The site on the Trm112p-like protein poses a mixed chemical problem. Leucines, isoleucines and prolines offer a greasy surface to cover, but they lie among acidic side chains and loop backbone, whose polar groups need either water or a bonding partner.

Target sequence: MINKDLLEIVACPETLQPLTEADGALIARVNAAIAGRTLTNVGGERVTEPIEGGLLREDGQIVYPIRDGIPVLLVDEGIAVPAA

Starting minibinder, 93 residues: QSIFDELRDTFKKFDDKKIRKDLLGFADDFEKLFEKFLKSDGSEKAKKRARREALKIHFDTLMHFVNNGLAGHKATIFDAFYVYNELGKLVKQ

Here is the predicted structure of the unmutated complex.
Amino acid sequence: MINKDLLEIVACPETLQPLTEADGALIARVNAAIAGRTLTNVGGERVTEPIEGGLLREDGQIVYPIRDGIPVLLVDEGIAVPAA
Amino acid sequence: QSIFDELRDTFKKFDDKKIRKDLLGFADDFEKLFEKFLKSDGSEKAKKRARREALKIHFDTLMHFVNNGLAGHKATIFDAFYVYNELGKLVKQ
């Protein structure tokens, strides 16, 4: 669970859009893609480790991983959200 | 005037001496990190290390705002976020 006050002050490092905590269904979809070895991040690197959570950009297009309780707010670490 | 000087100018506006000193310390840490990166070999390993260090400084800065009841100082928080984003761009190349 990410600190609620922290969520109010963080933003997408590229677009400055607000972020919200990704729900369990989204995290499960991302982790399934990681397990299937089909996921690359915005920076073009394959994502090999499951994520514990994520921060979803307001437009729904990018999720930033949370690892060890720290949001990874770098553009190239973003993960494109598959279309529903 | 550097982006770190601009950040320090924003942080200098805090009336509380202790909070102001701590915030200026974060601005100094960002600048020292960038200077350390500029002196490095610029390798992918050096880039990843600098980005990890920048992430930690940024997180500590944000938690400082939260822990001291400063989450309402949005303009100042955005200035710190701006510096972090600019560092991410600069050390990516």

Every structure and change in binding described here is predicted, and none is measured. Each variant is built from and compared with the working design, the best so far, and its swaps are kept only where stated.

## R51L

Binder Arg51, on helix 3, only grazes target Leu74. The R51L variant is a better binder than the starting design: agree or disagree?

Disagree; it is predicted to bind worse. No reliable bound arrangement emerges, and the slight original contact does little to explain why.

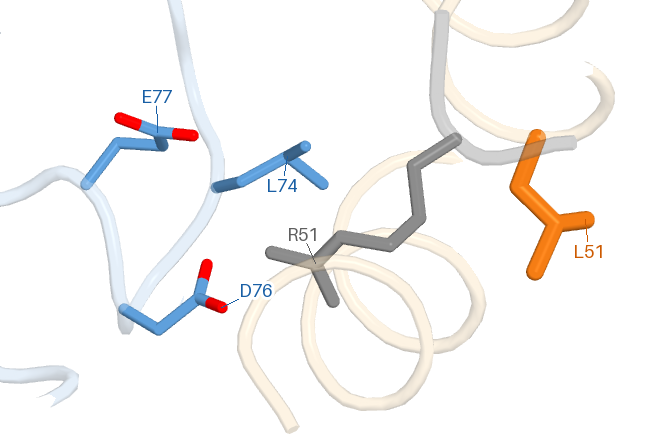
R51L laid onto the earlier pose, with the old side chain gray, the new one orange and target Leu74, Asp76 and Glu77 blue. Here and below, any dashes link polar atoms that lie close in one sampled model; some don't hold up in repeat predictions, and the text doesn't count them.

## V66R/I77L

Binder Val66 on helix 3 rests against target Asp5 and Leu6, while Ile77 on helix 4 meets target Ile9. Does binding rise after V66R/I77L?

No, predicted binding falls, and the binder's placement becomes uncertain. A long, charged arginine may fit poorly beside target Leu6, or leucine's different branching may matter; the two effects cannot be separated.

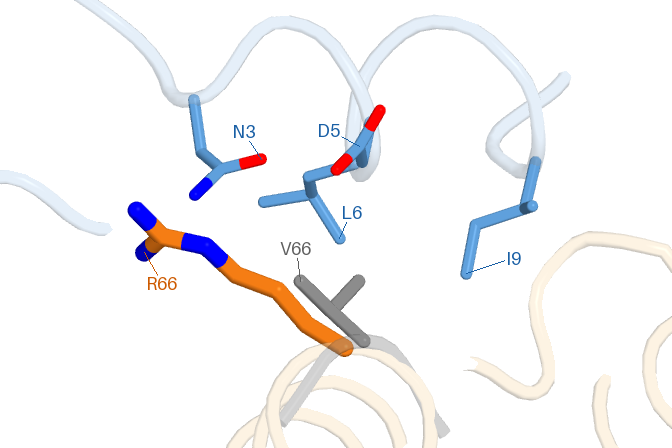
V66R laid onto the earlier pose, with target Asn3, Asp5, Leu6 and Ile9.

## L55F/L62F

On binder helix 3, Leu55 touches target Ile70 and Val72, and Leu62 touches target Leu6 and Ile9. What does L55F/L62F do to predicted binding?

Decline. The complex cannot be modelled with confidence. Both positions stay hydrophobic, so the bulk or flat shape of one or both rings may be the trouble.

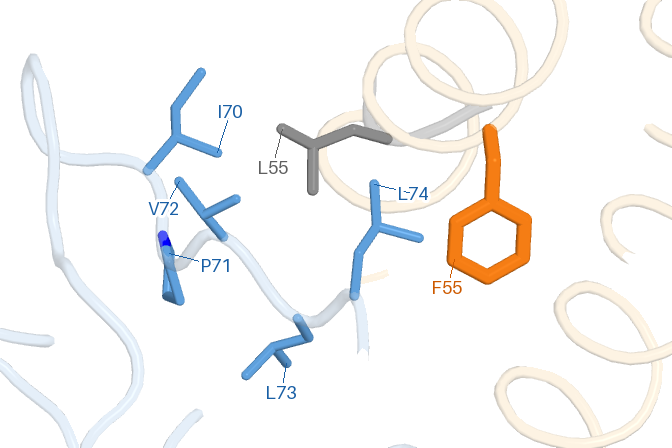
L55F laid onto the earlier pose, with the target stretch from Ile70 to Leu74.

## L62R/F81Y

Binder Leu62 covers target Leu6 and Ile9, and Phe81 on helix 4 lies against target Ala11, Pro13 and Leu73. Were the binder to carry L62R/F81Y, how would it fare?

Likely worse than the working design, with no dependable structure to inspect. Each swap brings a polar group to a nonpolar contact, where shedding water is probably costly.

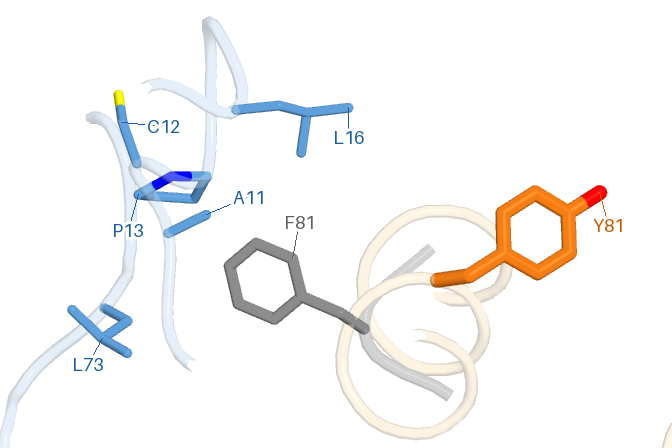
F81Y laid onto the earlier pose, with target Ala11, Pro13, Leu16 and Leu73.

## F59L/V66Q

Binder Phe59 on helix 3 spans target Leu6, Ile70 and Pro71, and binder Val66 touches target Asp5 and Leu6. F59L/V66Q makes a better binder: agree or disagree?

Disagree; binding is expected to weaken, and the new contacts are uncertain. Leucine may not bridge the target's helix and loop as the ring does, though the polar glutamine could also be responsible.

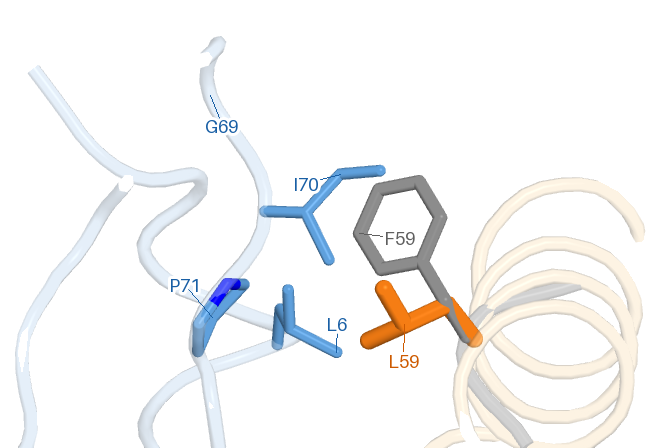
F59L laid onto the earlier pose, with target Leu6, Gly69, Ile70 and Pro71.

## F59Q

Here the only change is to binder Phe59, the ring against target Leu6, Ile70 and Pro71. Does binding rise after F59Q?

No, computed binding falls, leaving no trustworthy complex. This swap isolates the position and suggests that a flexible polar amide is a poor substitute for a ring among nonpolar side chains.

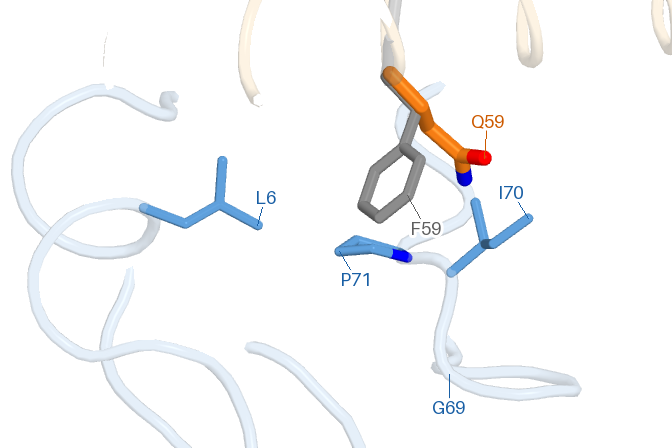
F59Q laid onto the earlier pose, with target Leu6, Gly69, Ile70 and Pro71.

## F81L/N85I

On binder helix 4, Phe81 contacts target Ala11, Pro13 and Leu73, and Asn85, a turn along, also meets target Pro13. What verdict describes the predicted binding consequence of F81L/N85I?

Improvement, and a large one, so both swaps enter the working design. Both new side chains reach target Leu16, and Ile85 also covers Pro13. Binder Arg52 gains a salt bridge to target Glu77, binder Leu55 trades target Ile70 for Leu73 and Leu74, and binder Tyr84 stops leaning on those two leucines. A smaller residue at 81 may let the helices settle differently, but neither swap is tested alone.

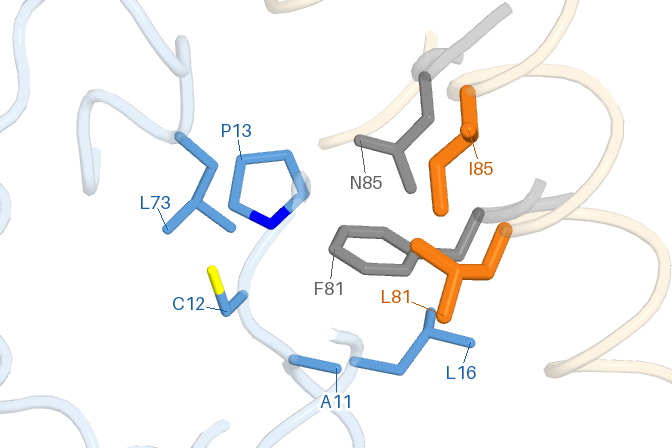
F81L/N85I with target Ala11, Pro13, Leu16 and Leu73.

## R51M/L55A

Binder Arg51 now forms a salt bridge with target Asp76, and binder Leu55 sits against target Val72, Leu73 and Leu74. How would a binder carrying R51M/L55A fare?

Likely worse than the working design. Met51 merely brushes target Leu74, as Ala55 does target Ile70. Despite some new packing elsewhere, the salt bridges from binder Lys48 and Arg52 to target Glu45 and Glu77 also vanish, so lost charge pairing is a plausible cause.

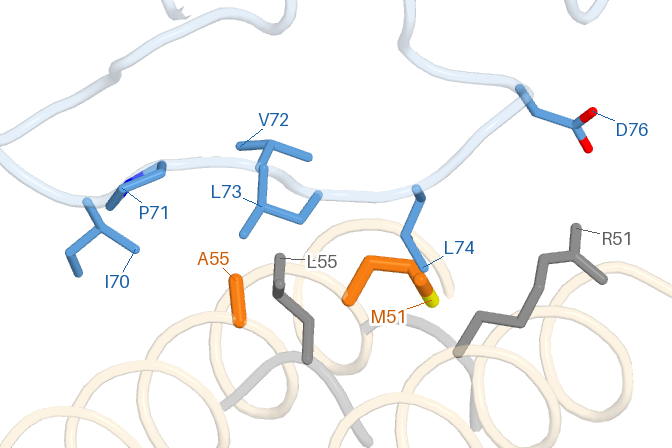
R51M/L55A with target Ile70, Val72, Leu73, Leu74 and Asp76.

## Y84S

Binder Tyr84 on helix 4 hydrogen-bonds to the backbone of target Leu73. The Y84S variant binds better than the working design: agree or disagree?

Disagree; it is predicted to bind far worse, with no convincing placement on the target. Serine keeps a hydroxyl but probably lacks the reach and the covering surface that the ring provides.

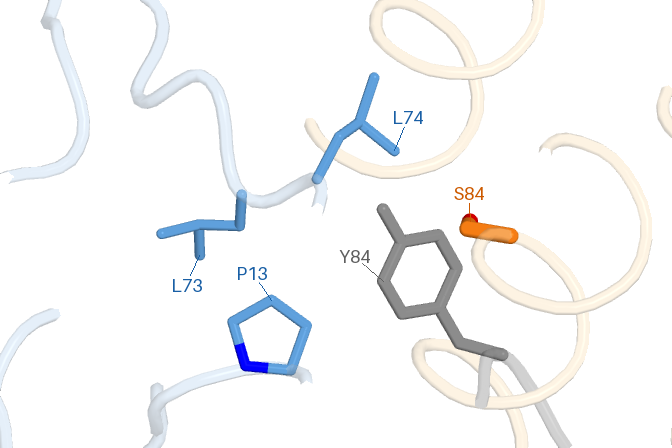
Y84S with target Pro13, Leu73 and Leu74.

## T76A

Binder Thr76, on helix 4, makes no lasting contact with the target. Does binding rise after T76A?

Yes, predicted binding rises, and the swap is kept. Ala76 has no consistent partner on the target either, so contacts do not explain the gain. Alanine favors helices more than threonine does and may steady helix 4.

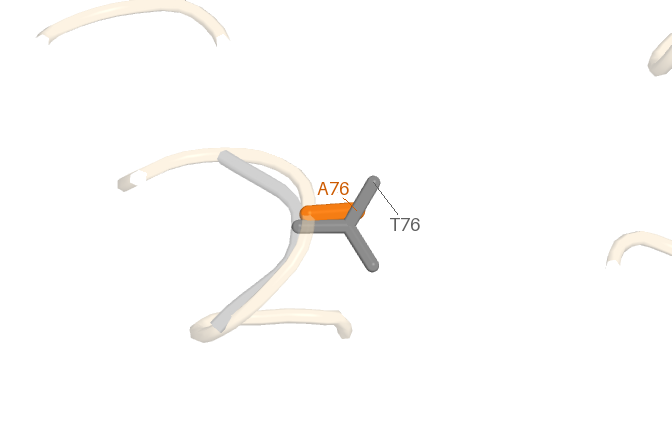
T76A, with no target residue near enough to draw.

## L81M/Y84W

Binder Leu81 touches target Leu16, and binder Tyr84 bonds to the backbone of target Leu73. What is the modelled effect of L81M/Y84W on binding?

Decline, and a steep one. Met81 meets target Ala11 instead, while Trp84 keeps the backbone bond and lies against target Leu73 and Leu74. Binder Leu55 loses target Leu74. The larger ring may crowd its neighbors, or methionine may sit less firmly, but the contacts hardly account for so large a drop.

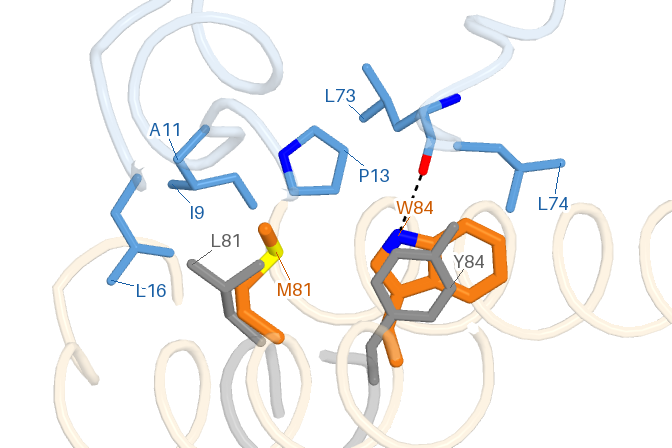
L81M/Y84W with target Ala11, Pro13, Leu16, Leu73 and Leu74.

## F59Y/A71F

Binder Phe59 nestles among target Leu6, Ile70 and Pro71, while Ala71, in a binder loop, skims target Ile9. Were the binder to carry F59Y/A71F, how would it compare?

Likely far worse than the working design. Tyr59 keeps the same partners and Phe71 reaches target Asp5, but binder Lys92 loses its salt bridge to target Asp76. A hydroxyl in a greasy patch or a bulky ring in the loop could each carry a cost.

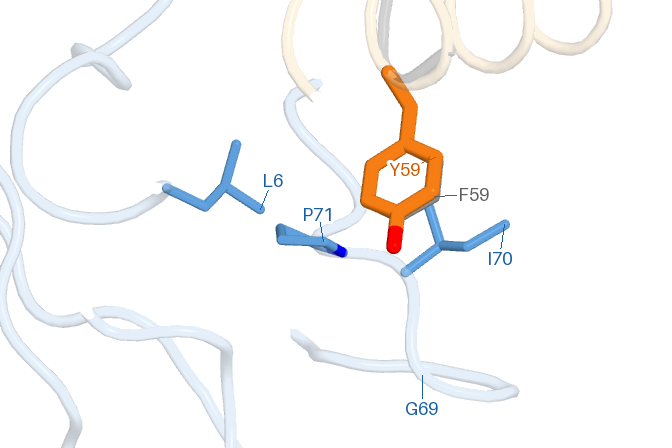
F59Y with target Leu6, Gly69, Ile70 and Pro71.

## M63V/V66Y

On binder helix 3, Met63 and Val66 both press against target Leu6, and Val66 also meets target Asp5. M63V/V66Y improves binding: agree or disagree?

Disagree; computed binding is far worse, and no clear complex forms in the prediction. Valine may fall short where methionine reached, and tyrosine may be too large to lie against the target helix.

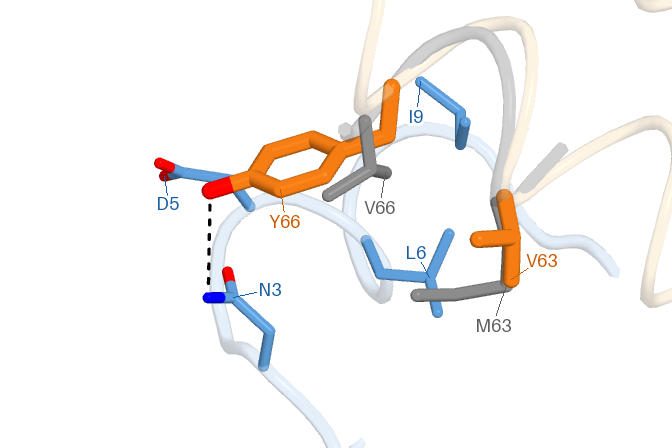
M63V/V66Y with target Asn3, Asp5, Leu6 and Ile9.

## R51L/I85N

In the current working design, binder Arg51 lightly touches target Leu74 and Asp76, and binder Ile85 covers target Pro13 and Leu16. Does binding rise after R51L/I85N?

No, it is predicted to fall sharply, and the bound geometry is uncertain. R51L was also unfavorable alone, hinting that positive charge near this acidic edge matters. The share due to Asn85 cannot be read from this pair.

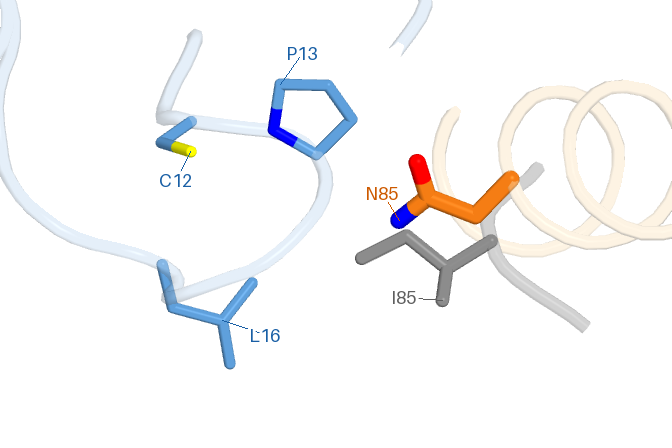
I85N with target Cys12, Pro13 and Leu16.

## F59N/A71N

Binder Phe59 covers target Leu6, Ile70 and Pro71, and binder Ala71 just reaches target Ile9. Which verdict sums up the expected effect of F59N/A71N on binding?

Decline, by a wide margin. There is no reliable structure to examine, but losing the ring's nonpolar surface is a likely cause, consistent with F59Q. The loop swap may contribute too.

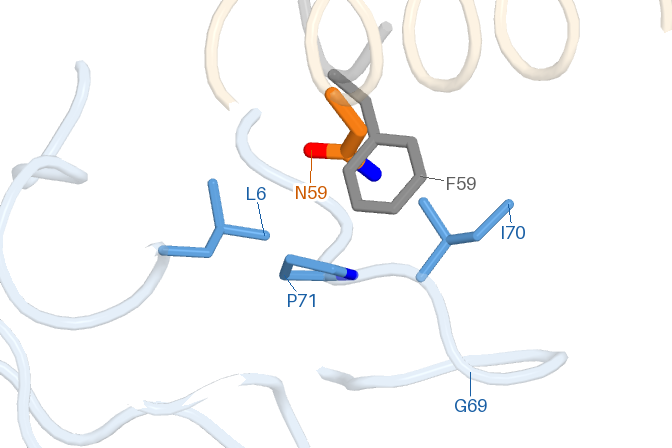
F59N with target Leu6, Gly69, Ile70 and Pro71.

## R52K/L81A

Binder Arg52 on helix 3 pairs with target Glu77, and binder Leu81 rests on target Leu16. How would the binder fare with R52K/L81A?

Likely far worse than the working design. Neither new residue stays in touch with the target. Lysine retains the charge but perhaps not arginine's reach and bonding geometry, while alanine is probably too short to fill leucine's space.

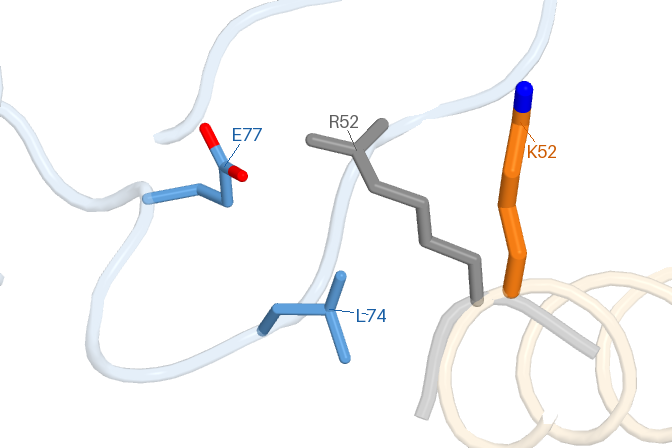
R52K with target Leu74 and Glu77.

## L55A/I85N

Binder Leu55 lies along target Val72, Leu73 and Leu74, and binder Ile85 contacts target Pro13 and Leu16. The L55A/I85N variant is a better binder than the working design: agree or disagree?

Agree, it is predicted to bind better, and both swaps are kept. Ala55 only grazes target Ile70 and Pro71. Asn85 sits against target Pro13 and Leu74 and hydrogen-bonds to the backbone of Leu73 and Val75. Binder Arg51 gains a salt bridge to target Glu77, and binder His58 and Val66 pick up target Leu73 and Ile9, respectively. Losses include the backbone bond from binder Tyr84 and the contact of binder Leu81 with target Leu16.

Trimming position 55 may let the target loop settle within the asparagine's reach. Each swap appeared earlier in a poorer variant, but both of those also removed Arg51, so the effects seem to depend on the surrounding residues.

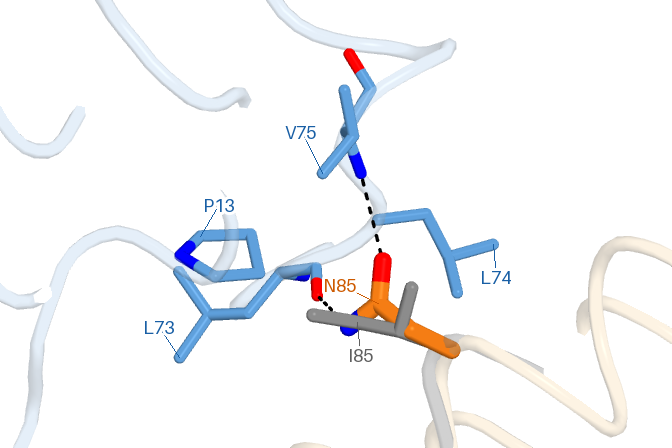
I85N, with the old binder laid onto the new pose beside target Pro13, Leu73, Leu74 and Val75.

## K92R

Binder Lys92, near the end of helix 4, forms salt bridges with target Glu45 and Asp76. Does binding rise after K92R?

No, predicted binding stays about flat, so lysine remains. Arg92 keeps both bridges, rests against target Gly43 and Asp76, and bonds to the Gly43 backbone. However, binder Glu44 comes close to target Glu45, and their repulsion may offset the additions.

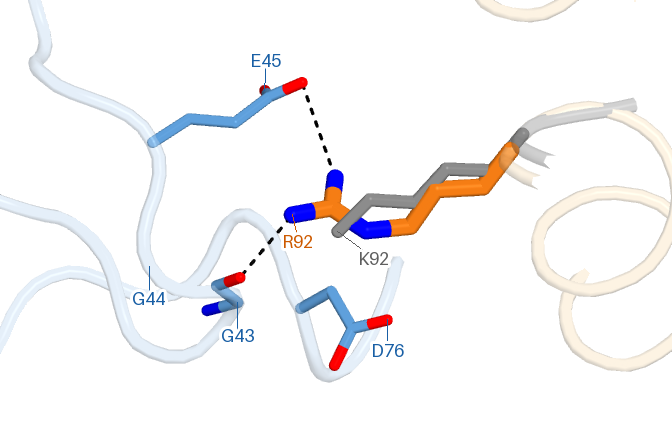
K92R with target Gly43, Gly44, Glu45 and Asp76.

## What the target asks of a binder

The best design overall is the L55A/I85N variant, predicted to bind far better than the start and with a confidently modelled interface. Position 85 has returned to asparagine, so the net change is L55A/T76A/F81L.

Final sequence: QSIFDELRDTFKKFDDKKIRKDLLGFADDFEKLFEKFLKSDGSEKAKKRARREAAKIHFDTLMHFVNNGLAGHKAAIFDALYVYNELGKLVKQ

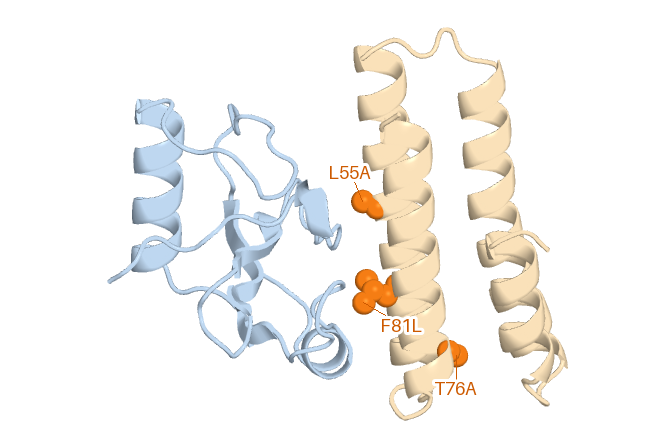
The whole final complex, with the target pale blue, the binder pale orange and side chains that differ from the start as orange spheres.

The predictions favor a nonpolar center. Binder Phe59 spans target Leu6, Ile70 and Pro71, while binder Leu62, Met63, Val66 and Ile77 together cover target Leu6 and Ile9. They also favor a medium-sized leucine at binder position 81 against target Pro13, tyrosine at 84 over target Leu73 and Leu74, and alanine at 76, away from the interface.

Around that center, the favored design supplies polar partners. Binder Asn85, accompanied by a small Ala55, bonds to the target's loop backbone, and binder Lys74 bonds to the backbone of target Glu8. Positive side chains meet the acidic edge: binder Lys48 pairs with target Glu49, Arg51 with target Glu77, and Lys92 with target Glu45 and Asp76.

The predictions argue against replacing binder Phe59, shrinking Tyr84 to serine or removing the charge at 51. Less certainly, because those swaps came in pairs, they disfavor bulky or charged residues at 62 and 66, alanine or methionine at 81, and tryptophan at 84. Added contacts alone do not ensure better predicted binding.